User: The target is a type II toxin-antitoxin system mRNA interferase toxin of the RelE/StbE family, from Duganella.

Target sequence: MNARWTRRAAQDRKSLFDYIEQRSVEGAISTDEEIRKMATLIADFPHLGHQGRVSGTFEFDITKQIVLVYRLRPRLQVVEFLRVIHTRRDFP

Starting nanobody, numbered sequentially along the chain: QVQLQESGGGLVQAGGSLRLSCAASGNTSNINLMGWYRQAPGKEREFVAAINRSGSPGYADSVKGRFTISRDNAKNTVYLQMNSLKPEDTAVYYCASGGFRYWGQGTQVTVSS

Predicted complex (target, then binder):
Amino acid sequence: MNARWTRRAAQDRKSLFDYIEQRSVEGAISTDEEIRKMATLIADFPHLGHQGRVSGTFEFDITKQIVLVYRLRPRLQVVEFLRVIHTRRDFP
Amino acid sequence: QVQLQESGGGLVQAGGSLRLSCAASGNTSNINLMGWYRQAPGKEREFVAAINRSGSPGYADSVKGRFTISRDNAKNTVYLQMNSLKPEDTAVYYCASGGFRYWGQGTQVTVSS
């Protein structure tokens, strides 16, 4: 399947990049590249994630702190990424 | 810190079989995905197979039907059963985990014709 990023998920990626960049430019680039690579893998193998906290979604942990949230659009041959969550930043 | 140790590589005739193992140690409580990549001389590292904590696998098209990935969560170990080996399967096989964060040292698989 093909990866598609919602506007909110694209904003999440940018926000995470900016957050990490304040501490390390190399870390921000490396982390965003890891997100892209794992999204490509998940688009080919969507079952590698687990059922998400929200009904109808799936989740995949990039690291302890970074979670991809996605849903399947099988008729479109698309895996749609809904959120990129940074757990220390994005959870109460 | 997670350490990955591969074993089971070697020399085998075409049509033969090998079983690779990858044991994870260290802070393994957050390991979800474990998998195998390979790199032949002069080529880029390529995906072979991966398996999540619940046992759902994914395979590259070039190995489907010949290779089987499995895992033992109690041992934090993943296995790759490689059957019907071909000379083009010759490569260094790397275990990987944590979204490509952790890599083993690699184990050589050589398939002679």

Advisor: Every structure and binding effect described here is predicted by computation rather than measured.

User: The first step is S29D, in the binder's CDR1. What happens?

Advisor: Predicted binding is about the same. Neither version settles into a reliable pose on the target, so the added negative charge has no contacts to judge it by. The starting sequence remains the working design.

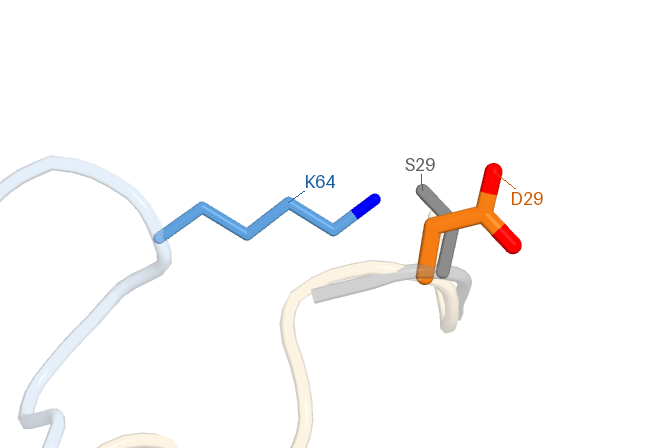
S29D near target K64, with the old binder laid onto the new pose, the old side chain gray, the new one orange and target residues blue. Each close-up shows one of several predicted models, with close polar atoms joined by dashes; the description keeps to bonds found in a majority of the models.

User: What about F100Y, in CDR3?

Advisor: This change is predicted to weaken binding and is dropped. It adds a polar hydroxyl to the ring, but with both poses uncertain, the cause is unclear.

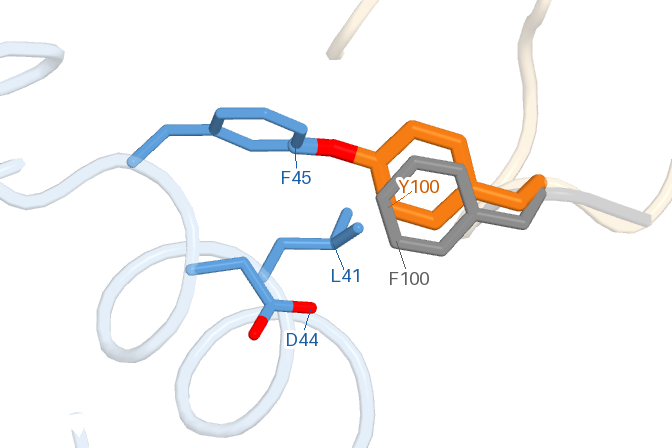
F100Y with target L41, D44 and F45, the old binder laid onto the new pose.

User: And N52S, in CDR2?

Advisor: Replacing the amide with a smaller hydroxyl side chain makes little difference to predicted binding. There is still no dependable pose, and N52 stays.

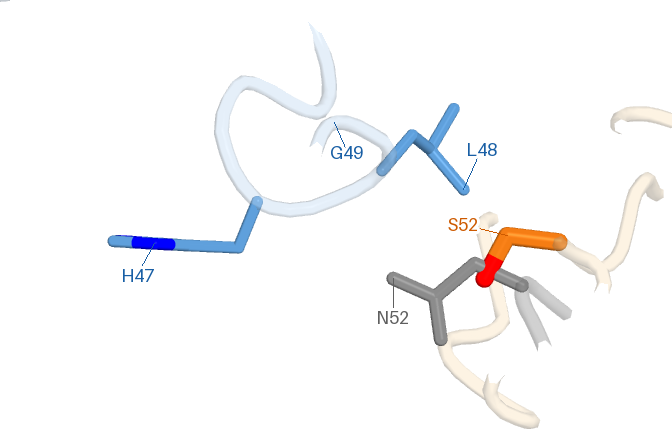
N52S with target H47, L48 and G49.

User: What does A50E do, also in CDR2?

Advisor: The variant is expected to be a weaker binder, so A50 is kept. Glutamate is longer than alanine and charged, but neither model is certain enough to show whether size or charge matters.

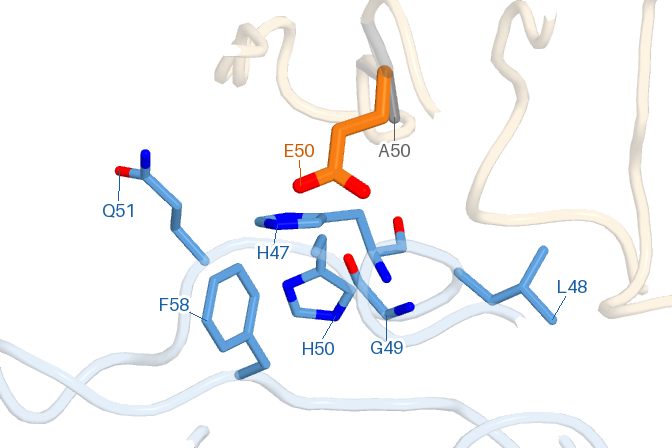
A50E with target H47 to Q51 and F58, the old binder laid onto the new pose.

User: How does L33M fare, in CDR1?

Advisor: It is predicted to weaken binding and is set aside. A branched hydrophobic side chain becomes a more flexible one, though without a trustworthy pose no contact accounts for the result.

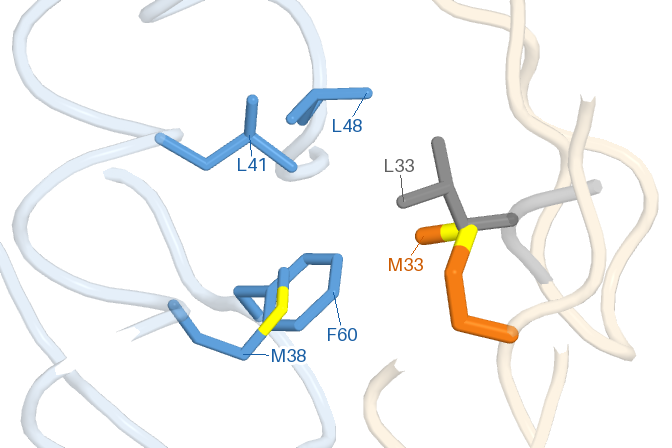
L33M with target M38, L41, L48 and F60.

User: What about G58A, in CDR2?

Advisor: This variant is expected to be a much stronger binder, and it becomes the working design. Where glycine gave no reliable pose, the binder now settles with A58 against the target's F45, in a loop, and L48, in a helix. The methyl group plausibly suits these two hydrophobic side chains, and alanine may also steady the binder's backbone.

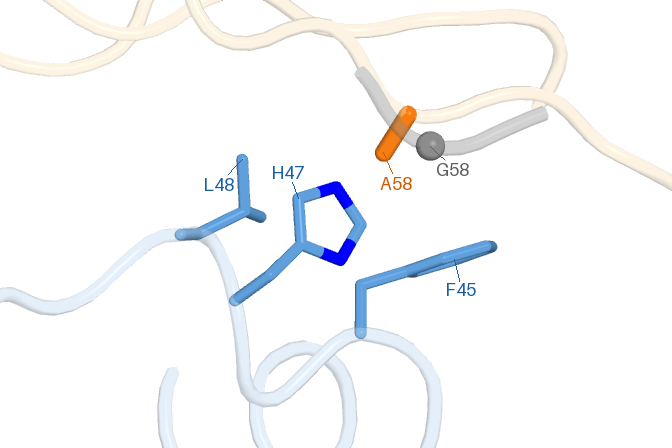
G58A with target F45, H47 and L48.

User: With A58 in place, what does G99A do in CDR3?

Advisor: Predicted binding is essentially unchanged, so G99 stays. Glycine only grazes the target's helical E34 and M38, and alanine adds a similarly light touch on I62, in a strand. Nearby, binder R101 loses its hydrogen bond to target T31 but comes to rest against E34, which may be an even trade.

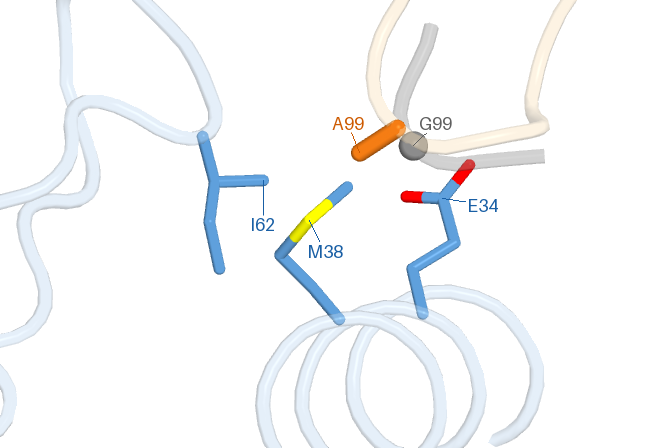
G99A with target E34, M38 and I62.

User: And S29Y?

Advisor: Tyrosine here is predicted to weaken binding, and serine is retained. Both merely brush the target's loop residue K64. The large ring finds no new partner, but the contacts do not explain why it does worse.

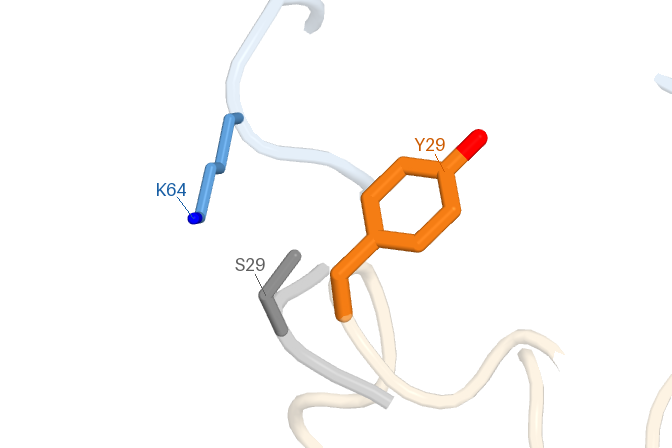
S29Y with target K64.

User: What happens with G99D?

Advisor: The result is expected to be a far weaker binder and is discarded. Glycine's light contacts with target E34 and M38 give way to an uncertain pose. Aspartate would put a negative charge in a tight space beside the acidic E34, a likely source of repulsion.

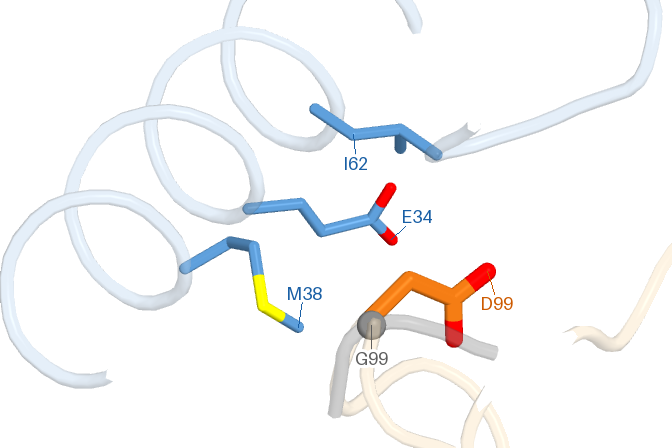
G99D with target E34, M38 and I62.

User: What about L33D?

Advisor: It is predicted to weaken binding, so L33 stays. Leucine lies against the target's M38 and L48. With aspartate the binder adopts a different pose, in which D33 meets target F45, H47 and L48 and hydrogen bonds to the H47 backbone. That bond apparently fails to make up for losing leucine's hydrophobic fit.

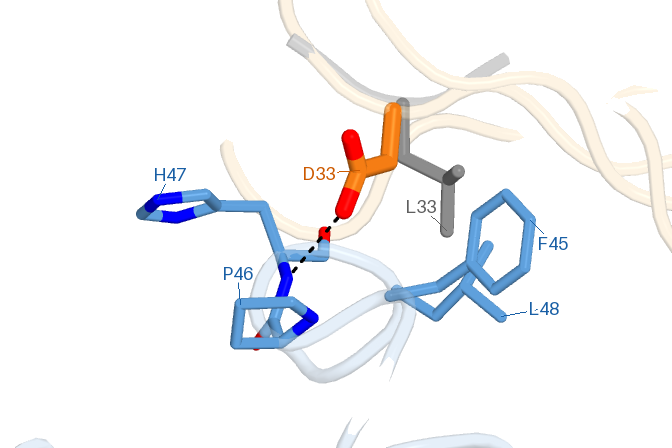
L33D with target F45, P46, H47 and L48, the old binder laid onto the new pose.

User: How does N52T turn out?

Advisor: It is predicted to strengthen binding greatly, and it joins G58A in the working design. Asparagine hydrogen bonds to the backbone of target L48, whereas threonine only skims L48 and the strand residue F60. Binder L33 also loses its contact with L48, so the contacts do not explain the gain. Threonine's methyl group may suit these hydrophobic neighbours. Serine lacks that group and made little difference, but it was tried before A58 was present, so the comparison is loose.

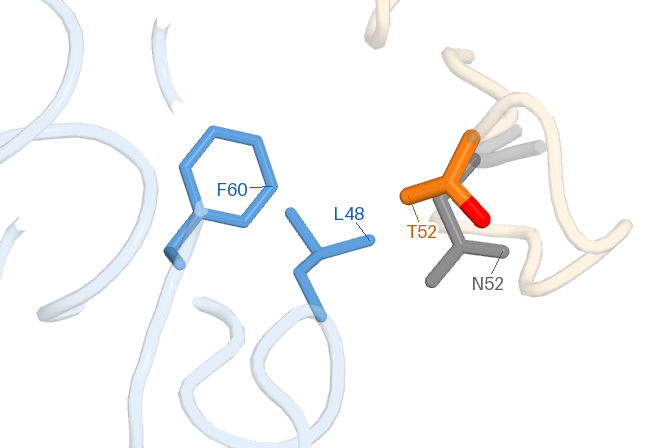
N52T with target L48 and F60.

User: On that design, what does G99M do?

Advisor: A much weaker binder is expected, and the change is dropped. Methionine presses against target E34, M38 and I62, where glycine hardly touches the first two. Meanwhile binder N30 loses its packing with target K64, and binder R101 its hydrogen bond to T31. The long side chain may be wedging the surfaces apart.

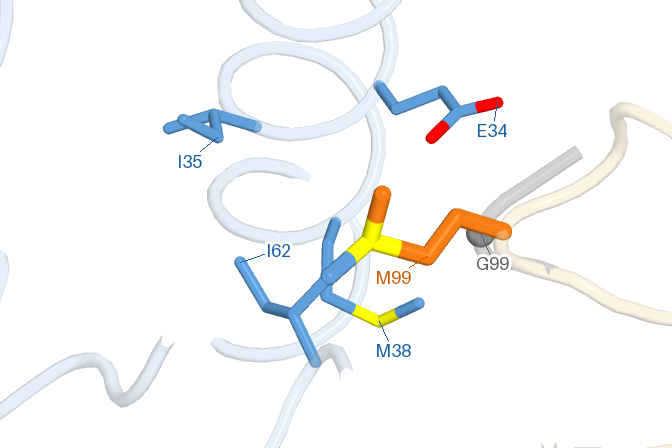
G99M with target E34, I35, M38 and I62.

User: And L33F?

Advisor: This is predicted to weaken binding sharply and is not kept. Leucine rests on target M38, but with phenylalanine the pose changes and the ring lands on target F17, I29, D32 and E33. It may be too bulky for leucine's place.

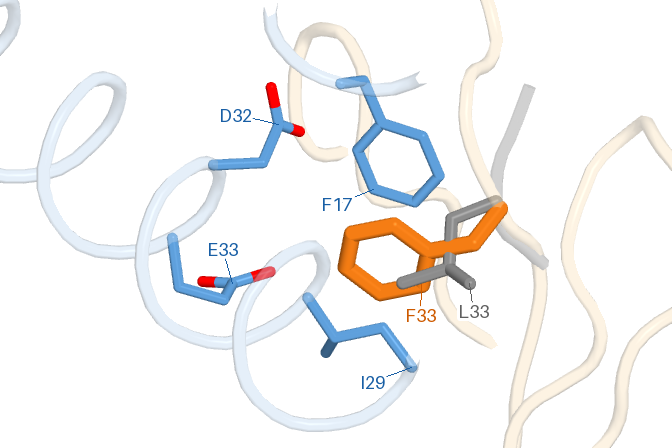
L33F with target F17, I29, D32 and E33, the old binder laid onto the new pose.

User: What does G99D do now that T52 is present?

Advisor: Again it is expected to give a far weaker binder, so G99 remains. Glycine's faint contacts with target E34 and M38 are once more replaced by an unreliable pose, consistent with crowding and repulsion near E34.

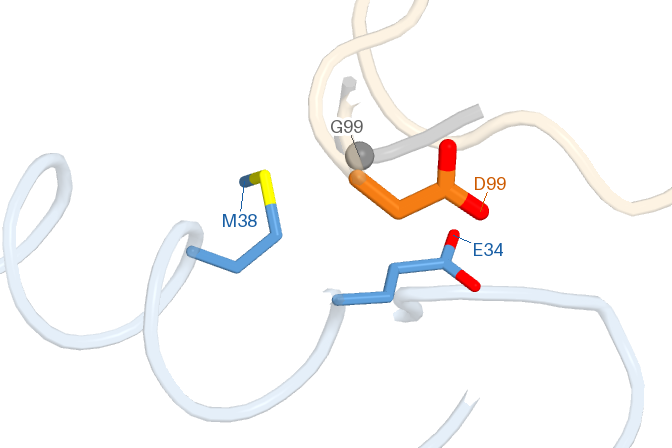
G99D with target E34 and M38, the variant laid onto the earlier design's pose.

User: What about L33M in this background?

Advisor: Methionine is predicted to weaken binding by a large margin, and L33 is kept. It preserves leucine's contact with target M38 and also reaches L48 and F60, so lost contacts are not the explanation. As methionine, aspartate and phenylalanine all do worse, leucine's particular shape may matter along with its hydrophobicity.

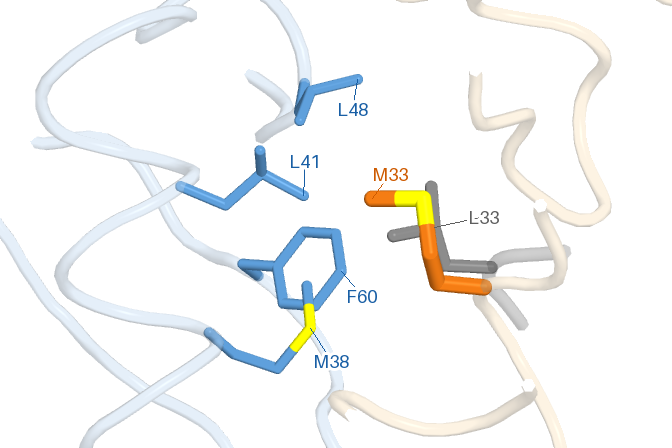
L33M with target M38, L41, L48 and F60.

User: What happens with A58G?

Advisor: The reversal is expected to make a much weaker binder, so A58 stays. Alanine sits against target F45 and L48, and with glycine the pose becomes uncertain again. Even with T52 present, the predicted interface depends on that one methyl group.

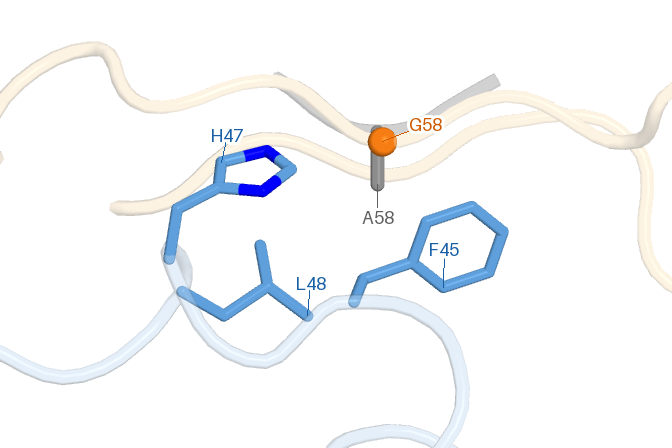
A58G with target F45, H47 and L48.

User: And G99T?

Advisor: It is predicted to weaken binding and is not carried forward. Threonine goes beyond glycine's light touch, hydrogen bonding to target E34 and packing against E34 and I62, while binder R101 loses its bond to T31. Alanine loses that bond too with no overall cost, so limited room is the likelier reason: every residue tried here that is larger than alanine does worse.

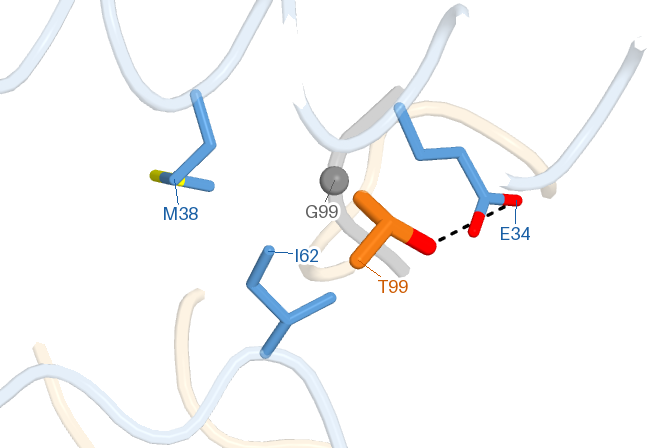
G99T with target E34, M38 and I62.

User: Which design comes out best overall?

Advisor: The one carrying N52T+G58A. It is expected to be a much stronger binder than the starting nanobody, although its modelled interface is only moderately confident.

Its sequence is: QVQLQESGGGLVQAGGSLRLSCAASGNTSNINLMGWYRQAPGKEREFVAAITRSGSPAYADSVKGRFTISRDNAKNTVYLQMNSLKPEDTAVYYCASGGFRYWGQGTQVTVSS

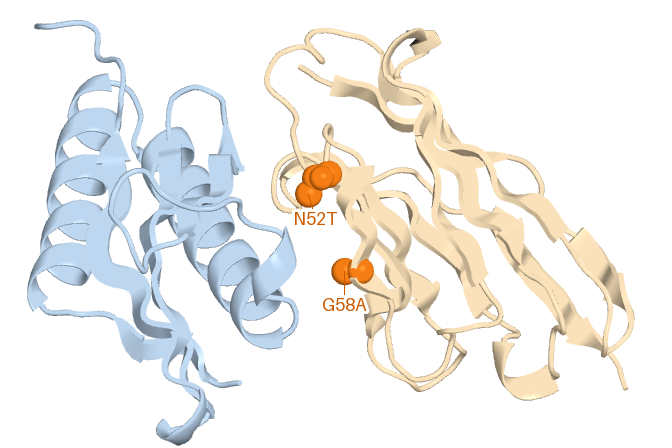
The whole final complex, with the target pale blue, the binder pale orange and the side chains that differ from the start shown as orange spheres.

User: What does this target want from a binder?

Advisor: The predictions favor hydrophobic side chains of the right size against the target's K37, M38, L41, F45 and L48. Binder A58 covers F45 and L48, L33 rests on M38, F100 lies against K37 and M38, and the framework residue F47 meets L41 and F45. They also favor threonine over asparagine at binder position 52, beside target L48 and F60.

Polar contacts surround this patch. Binder R101 forms a salt bridge with target E34 and a hydrogen bond to T31. In CDR1, N30 packs against target T63 and K64 and hydrogen bonds to Q65 and the K64 backbone, while N32 bonds to the target's D61 backbone. The backbones of binder S29 and P57 bond to target K64 and H47, respectively. Of these binder residues only S29 is varied, so the others' roles rest on the model alone.

The predictions favor keeping binder position 99 as small as glycine or alanine, and above all avoiding aspartate or methionine there. They also count against glycine at 58, methionine, phenylalanine or aspartate at 33, and tyrosine at 29, as well as glutamate at 50 and tyrosine at 100, though those two are tried only without a reliable pose. On this surface, a close fit appears to matter more than extra contacts.